Side-chain recognition of a bacterial ferredoxin by a minibinder

The target was a bacterial ferredoxin, a member of a family of small iron-sulfur proteins that carry electrons.

Target sequence: MTHVVTANCQACRFTDCVTVCPVACFHGDEERLYIDPDVCVDCSACIPACPVGAIKEEFDLSGDEEEWIQINAEKASDLPVIRSKQPPLPTADARRSELGLN

The binder was a helical protein of 71 residues.

Starting design: QKFDPERFKNWAKYAIEVLEKIAPSLSKKDRKEAEDFIDYLRKVIKNEYFDAPEIMELFRDFIRYYKKNQQ

Co-folded model of the target and the binder:
Amino acid sequence: MTHVVTANCQACRFTDCVTVCPVACFHGDEERLYIDPDVCVDCSACIPACPVGAIKEEFDLSGDEEEWIQINAEKASDLPVIRSKQPPLPTADARRSELGLN
Amino acid sequence: QKFDPERFKNWAKYAIEVLEKIAPSLSKKDRKEAEDFIDYLRKVIKNEYFDAPEIMELFRDFIRYYKKNQQ
């Protein structure tokens, strides 16, 4: 089992989850983060850490979200690991308001 | 599993913060369990003597309980 970064991370990339991850399993590009499922230790600390509720346990995903399982795995293998807090994207606050998550 | 001691300590400090925030909303029994776990985590941070996988699994179980009983 693993955790998965889902659609809510898009255009946000707050990176609070990076600061609480005990194994540095987060990778990122210019738009969002991804979890490497081979590194994740299933501690769930990242779930309450994300301001936009972007992270879920794999078995908690809805049918529409299941595609993120493979996307996280594939993107994590191709992208650099993010080991420390980064500034949120300039669009993060607007995206959070759009999602109704304050 | 390989754990960086600094990352694990940061994780444990955050776990304590989360447990402290959710404990008042738990039943009397579950709140006592959360408080005992907080005390244990504080000892882990101080002494660095721990079984990290079991500690993390226990924290995950608390997160699952909280999500099922969100107010």

The site centered on two stretches of the target, Val18 to Ala24 and Val41 to Ala49, each part helix and part loop and both rich in small, nonpolar side chains. Charged target residues, including Glu57, Asp60 and Arg83, lay nearby. The binder faced this surface with its opening loop and its first and third helices.

All structures and binding effects described here came from computed models of the complex, and none was measured. Each design was made from, and compared with, the best one so far, called the baseline.

Design 1. The change p.Arg64Phe removed a third-helix arginine that lay against target Glu57 and Phe59 and formed a salt bridge with Glu57. With it in place, predicted binding stayed level, and the baseline was retained. The new ring found no lasting contact, but binder Lys67 picked up a salt bridge to Glu57, which may have offset the loss.

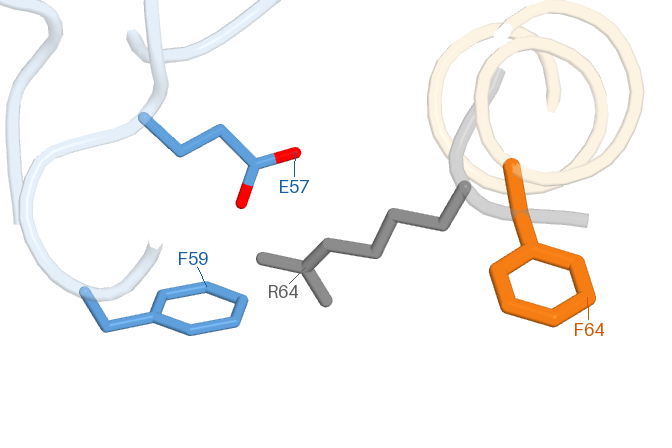
The change p.Arg64Phe near target Glu57 and Phe59, with the old side chain gray, the new one orange and target residues blue, as in all close-ups. Each close-up shows one of several predicted models, with close polar atoms joined by dashes; the text follows the consensus of the predictions, so the two can differ.

Design 2. The changes p.Trp11Arg and p.Met56Trp were made together. Both old residues rested on target Pro22 and Cys43, and Trp11 also reached Ala45. In silico, affinity declined sharply, and the pair was discarded. No reliable bound arrangement emerged. A charge on this nonpolar patch or crowding by the new tryptophan could have been responsible.

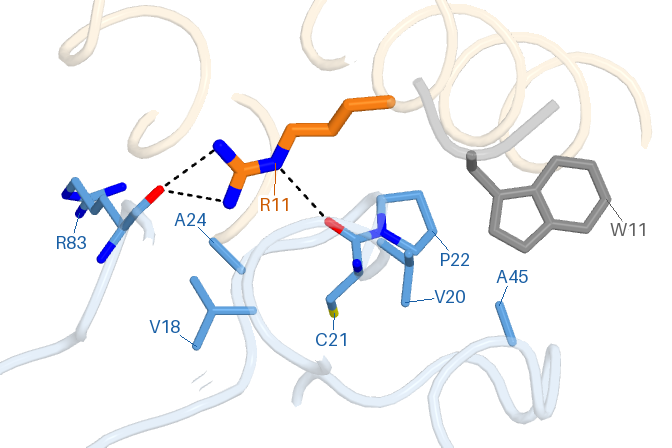
The change p.Trp11Arg, with target residues including Val20, Pro22 and Ala45.

Design 3. The changes p.Gln1Ser and p.Lys2Tyr altered the binder's amino terminus, where Gln1 had no stable contact and Lys2 only grazed target Val23. In models of the complex, the variant bound about as favorably as the baseline, which stayed in place. Ser1 remained free and Tyr2 merely brushed Val23, suggesting that both positions lay outside the working interface.

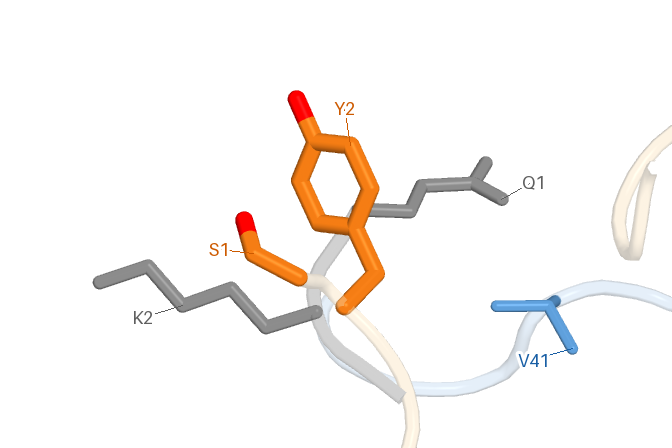
The changes p.Lys2Tyr and p.Gln1Ser, shown with target Val41.

Design 4. The change p.Tyr14Met replaced a first-helix tyrosine that sat against target Val20, Ala45, Pro48 and Ala49 and hydrogen-bonded to the backbone of the last two. Given this change, the binder was predicted to bind far worse, and it was rejected. The model no longer placed the binder with confidence. Methionine is nonpolar but has neither a rigid ring nor a hydroxyl, so it probably could not combine packing with backbone recognition as tyrosine had.

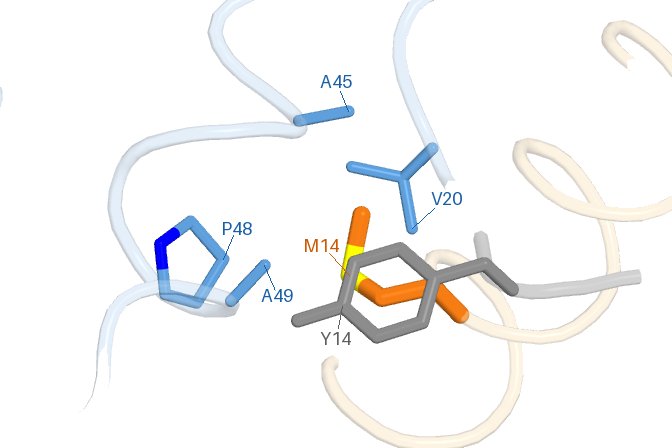
The change p.Tyr14Met beside target Val20, Ala45, Pro48 and Ala49.

Design 5. The change p.Ile63Arg exchanged a third-helix isoleucine, which touched only target Ser44, for a long, positively charged residue. The binder's predicted hold on the target was stronger, and this design became the baseline. Arg63 lay along target Asp42, Cys43 and Ser44 and hydrogen-bonded to the Asp42 backbone. The binder also shifted: its Phe59 gained target Pro22 and Val41, its Phe3 lost both, and its Met56 traded Pro22 for Val41. Arginine's reach and polar tip probably suited this loop, although the new seating may have contributed.

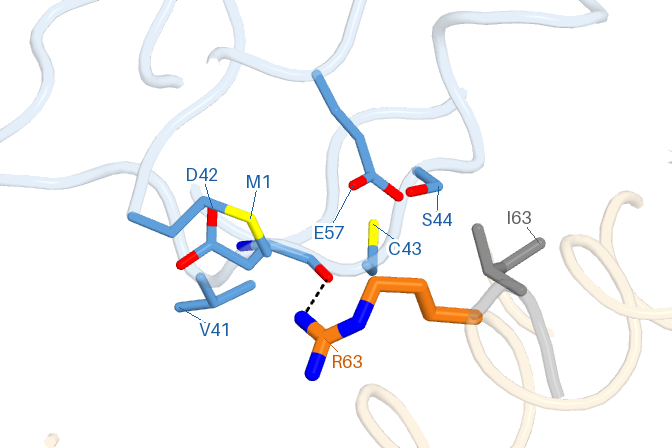
The change p.Ile63Arg near target Asp42, Cys43, Ser44 and Glu57, with the old binder superimposed on the new pose.

Design 6. The change p.Phe59Val shortened a third-helix residue that now covered target Pro22, Val41 and Cys43. With valine in place, predicted binding fell, and the change was dropped. Val59 reached only Cys43, while binder Tyr66 took over a contact with target Ser44 from Arg63. Valine was probably too short to span the patch, and its branching near the backbone also suits helices poorly.

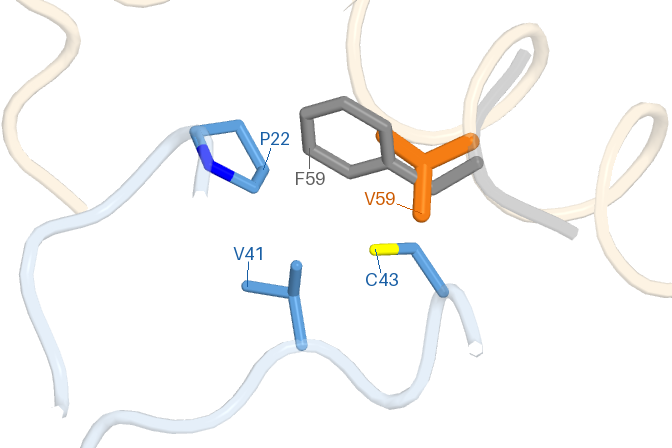
The change p.Phe59Val facing target Pro22, Val41 and Cys43.

Design 7. The changes p.Phe59Leu and p.Tyr66Trp were combined in the third helix. Binder Phe59 had covered target Pro22, Val41 and Cys43, and Tyr66 had lain on Ile47 and Pro48. Computed affinity improved over the baseline, and both changes were carried forward. Each new residue kept its predecessor's partners. Leucine may have fitted the patch more comfortably, or tryptophan may have buried more nonpolar surface, but the gain could not be assigned to either alone.

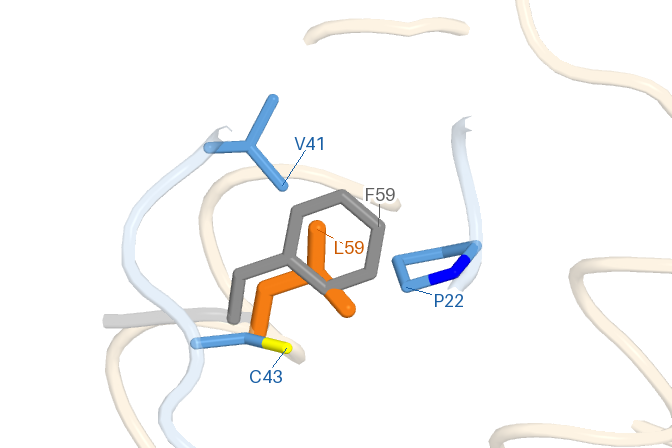
The change p.Phe59Leu facing target Pro22, Val41 and Cys43.

Design 8. The change p.Trp11Phe reduced the size of a first-helix aromatic residue whose only target partner in the baseline was Pro22. In the modeled complex, the variant bound far less favorably, so tryptophan stayed. Phe11 touched Cys43 and Ala45 as well as Pro22, and the contacts therefore did not explain the loss. The larger indole ring may have covered the proline better or supported the binder's own structure.

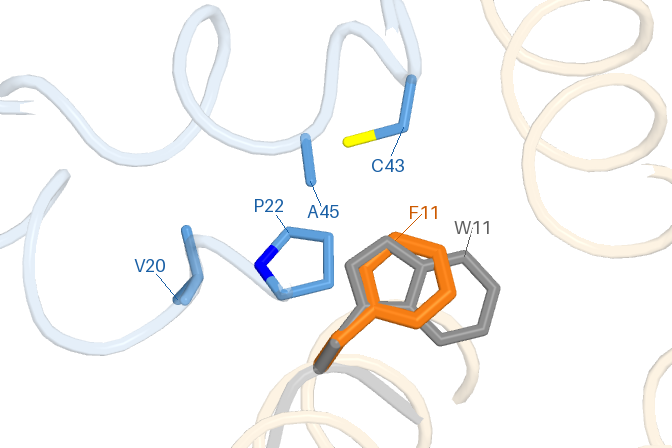
The change p.Trp11Phe with target Val20, Pro22, Cys43 and Ala45.

Design 9. The changes p.Phe3Tyr and p.Phe62Tyr each added a hydroxyl to a ring. Phe3, in the opening loop, had rested on target Pro22 and Val23, and Phe62, in the third helix, on Ala45. The binder was expected to bind worse with these changes, and neither was kept. Tyr62 still met Ala45, and binder Arg63 gained a hydrogen bond to the target's Asp42 backbone, but Tyr3 lost its footing. That loss was a plausible cause, though this pair alone could not establish it.

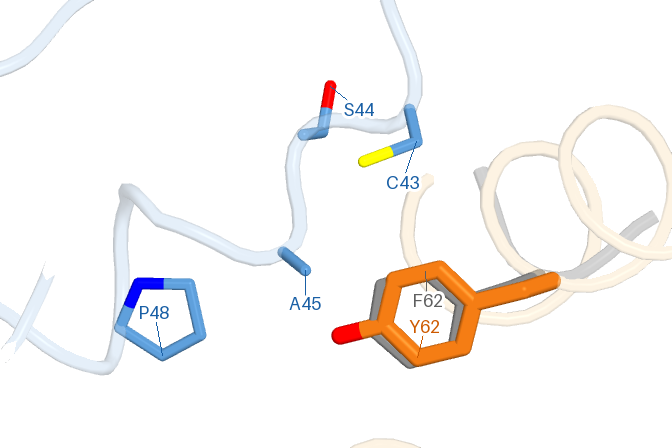
The change p.Phe62Tyr near target Cys43, Ser44, Ala45 and Pro48.

Design 10. The changes p.Glu33Asp and p.Lys67Arg both conserved charge. Glu33, in the second helix, had no regular target partner, whereas Lys67, in the third, lay against target Glu57 and formed salt bridges with it and Asp60. The modeled hold was essentially unchanged, and the baseline stood. Asp33 stayed out of contact and Arg67 reproduced the lysine's interactions, so either basic residue appeared to serve this acidic patch.

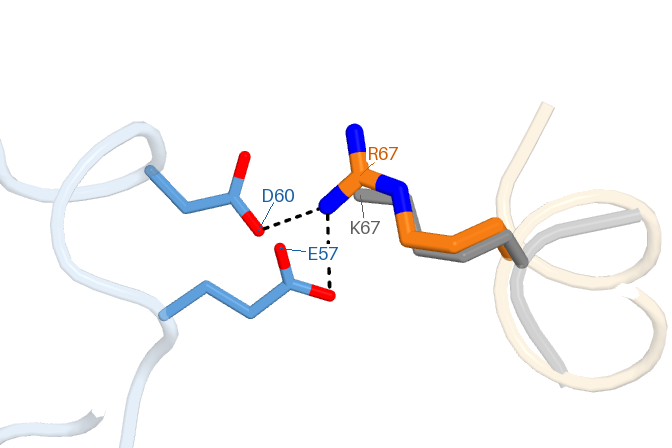
The change p.Lys67Arg opposite target Glu57 and Asp60.

Design 11. The change p.Phe50Thr put a small polar residue in a binder loop, replacing a ring with no persistent target contact. With it in place, predicted binding held steady, and it was not adopted. Thr50 was likewise clear of the target, which probably explained the tolerance. Binder Arg7 gained packing against target Arg83 without evident benefit.

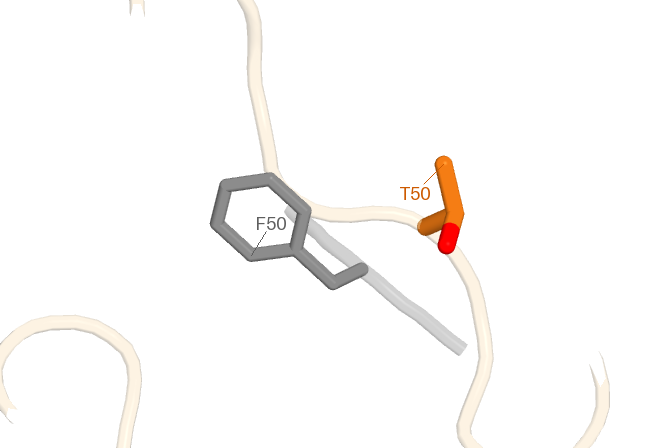
The change p.Phe50Thr, with no target residue near enough to be drawn.

Design 12. The change p.Phe3His placed a smaller, more polar ring where phenylalanine had covered target Pro22 and Val23. In silico, affinity declined steeply, and the baseline was kept. His3 only skimmed Val23, although binder Arg7 again gained packing against target Arg83. The proline and valine side chains offer no hydrogen-bonding partners, so histidine probably had little to gain by leaving the solvent.

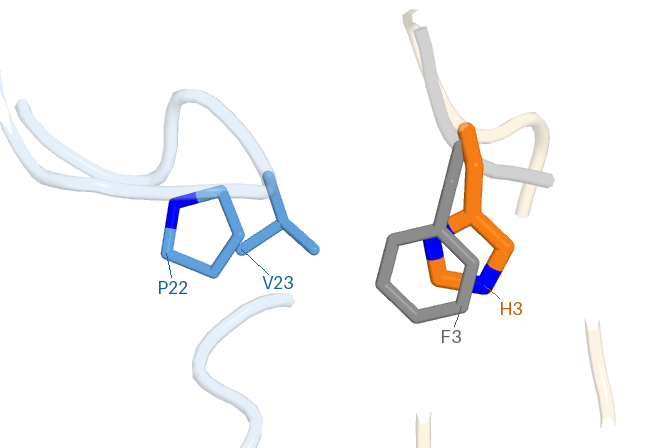
The change p.Phe3His beside target Pro22 and Val23.

Design 13. The changes p.Arg7Val and p.Val18Ile both fell in the first helix. Arg7 had hydrogen-bonded to the backbone of target Val18, Cys21 and Arg83 while lying on Pro22 and Ala24; the binder's own Val18 had touched target Pro48. The modeled variant bound far less favorably and was set aside. Val7 retained only Pro22, Ile18 still touched Pro48, and binder Tyr14 lost its hydrogen bond to that residue. Removal of arginine's backbone bonds was the likeliest cause, though it was not isolated.

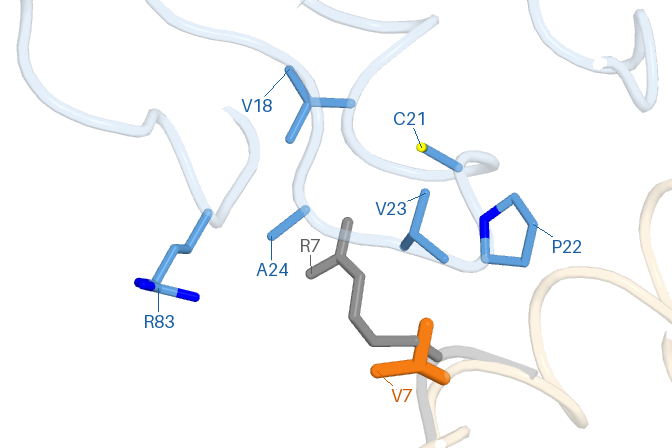
The change p.Arg7Val with target Val18, Cys21, Pro22, Ala24 and Arg83.

Design 14. The changes p.Arg7Lys and p.Val18Ile revisited the same arginine, with its bonds to the target backbone, and the same valine beside target Pro48. Given this pair, the binder was predicted to bind worse, and it was not kept. Lys7 touched only target Pro22, and Ile18 remained on Pro48. The loss was milder than with valine at position 7, yet positive charge did not restore the hydrogen bonds. These probably required arginine's flat guanidinium group, which can donate in several directions, although a cost from Ile18 could not be excluded.

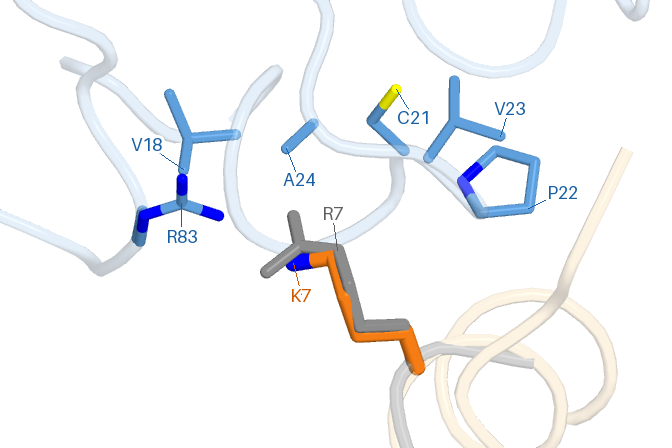
The change p.Arg7Lys with target Val18, Cys21, Pro22, Ala24 and Arg83.

Design 15. The changes p.Leu59Lys and p.Arg63Gln moved a positive charge along the third helix. Leu59 had covered target Pro22, Val41 and Cys43, and in this baseline Arg63 lay on Cys43 and Ser44 and formed a salt bridge with Glu57. The predicted hold was far weaker, and both changes were discarded. No dependable model of the complex resulted. Lysine would have brought charge to a nonpolar patch and glutamine could not form the salt bridge; either might have sufficed.

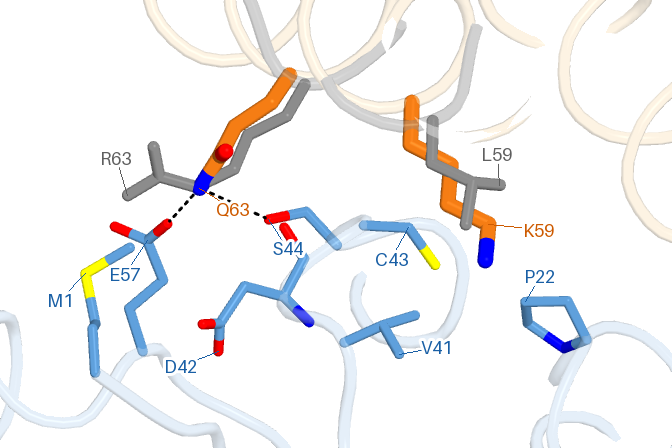
The changes p.Arg63Gln and p.Leu59Lys, with target residues including Pro22, Val41, Cys43, Ser44 and Glu57.

Design 16. The change p.Phe3Tyr was made alone, on the ring that rested against target Pro22 and Val23. With it in place, predicted binding fell, and phenylalanine was retained. Tyr3 again had no stable contact, so this change could account for the decline in design 9 without any contribution from Tyr62. The hydroxyl was probably too polar or too bulky for the spot.

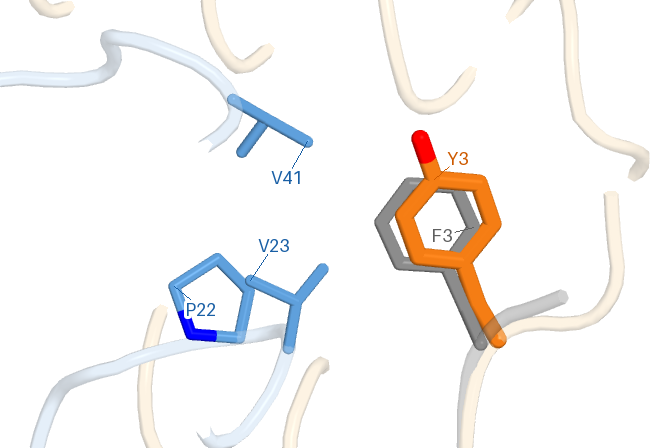
The change p.Phe3Tyr near target Pro22, Val23 and Val41.

Design 17. The change p.Arg63Ile restored the starting residue, replacing the arginine that lay on target Cys43 and Ser44 and paired with Glu57. Computed affinity declined markedly, and arginine stayed. Ile63 touched target Ser44 and Pro48 but could form no salt bridge. Binder Phe3, Trp11 and Met56 gained nonpolar contacts, while Leu59 lost target Pro22 and Val41 and Tyr14 lost its hydrogen bond to target Pro48. Together with design 5, this suggested that Arg63 helped seat the whole binder.

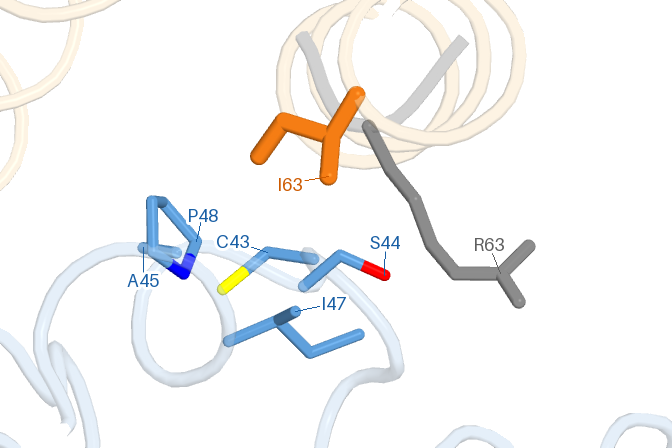
The change p.Arg63Ile near target Cys43, Ser44 and Pro48, with the old binder superimposed on the new pose.

Design 18. The change p.Phe3Asn substituted a small amide for the ring on target Pro22 and Val23. In models of the complex, the variant bound far less favorably, and it was rejected. Asn3 made no lasting contact. Like histidine and tyrosine, it was more polar than phenylalanine and failed to settle there, which pointed to a need for a fully nonpolar surface.

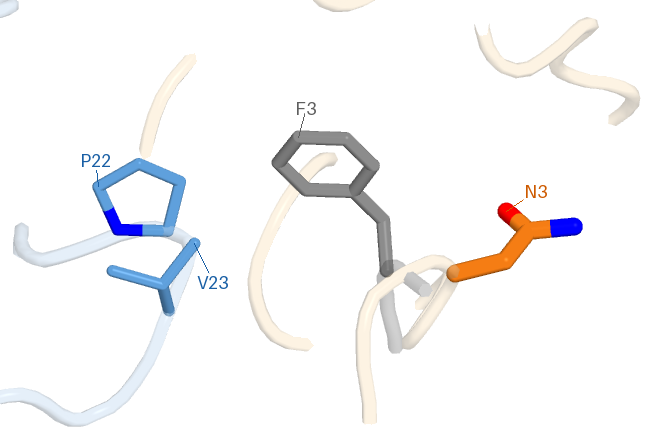
The change p.Phe3Asn beside target Pro22 and Val23.

Design 19. The changes p.Met56Phe and p.Trp66Phe were paired in the third helix, where Met56 had touched target Val41 and Trp66 had covered Ile47 and Pro48. With both, the binder was expected to bind worse, and the baseline remained. Phe56 kept Val41, and Phe66 kept its partners and added target Ser44, so the contacts gave no clear explanation. A stiffer residue at position 56 or a smaller ring at 66 may have fitted less well.

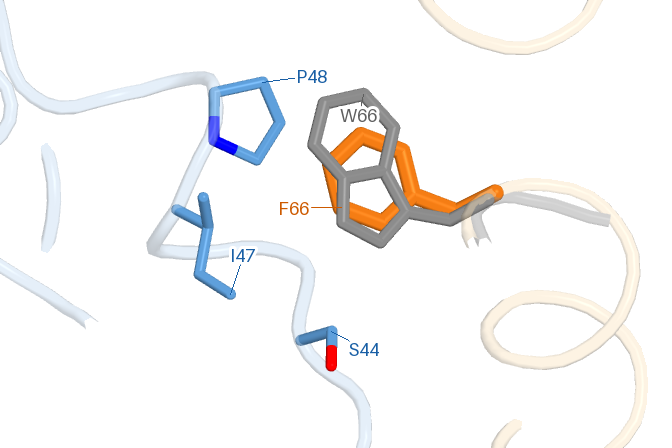
The change p.Trp66Phe with target Ser44, Ile47 and Pro48.

The best design overall was design 7, which carried p.Phe59Leu, p.Ile63Arg and p.Tyr66Trp. It was predicted to bind far better than the starting design, with a confidently modeled interface.

Final design: QKFDPERFKNWAKYAIEVLEKIAPSLSKKDRKEAEDFIDYLRKVIKNEYFDAPEIMELLRDFRRYWKKNQQ

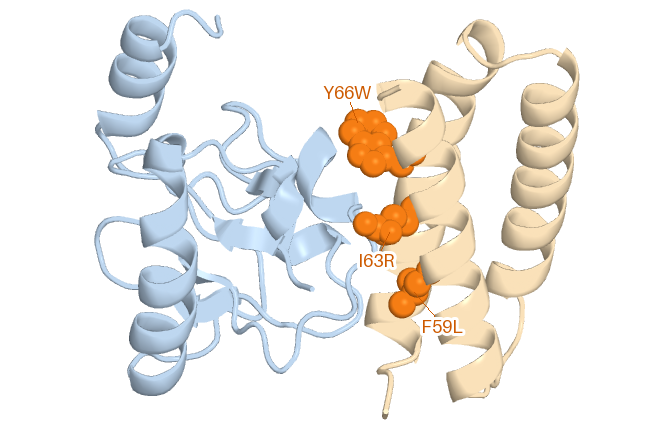
The final complex, with the target pale blue, the binder pale orange and the side chains that differ from the start as orange spheres.

The predictions favored nonpolar cover for the target's exposed prolines and their neighbors. On the binder, this meant phenylalanine at position 3 against Pro22 and Val23, tryptophan at 11 against Pro22, and leucine at 59 across Pro22, Val41 and Cys43. Tryptophan at 66, over target Ile47 and Pro48, was favored in combination with Leu59. Binder Val18, Met56 and Phe62 completed the packing but were never changed alone.

The models also favored precise polar partners around that packing: binder Arg7 for the target backbone at Val18, Cys21 and Arg83, binder Tyr14 for the backbone at Pro48 and Ala49, and binder Arg63 for the loop at Cys43 and Ser44 and the charge of Glu57. Either lysine or arginine at position 67 suited target Glu57 and Asp60. Binder positions 1, 2, 33, 50 and 64 tolerated the changes tried. The predictions argued against added polarity at position 3, a smaller ring at 11, a short side chain at 59 and the loss of Arg7, Tyr14 or Arg63, and, less certainly, against placing a charge on the nonpolar surface around target Pro22.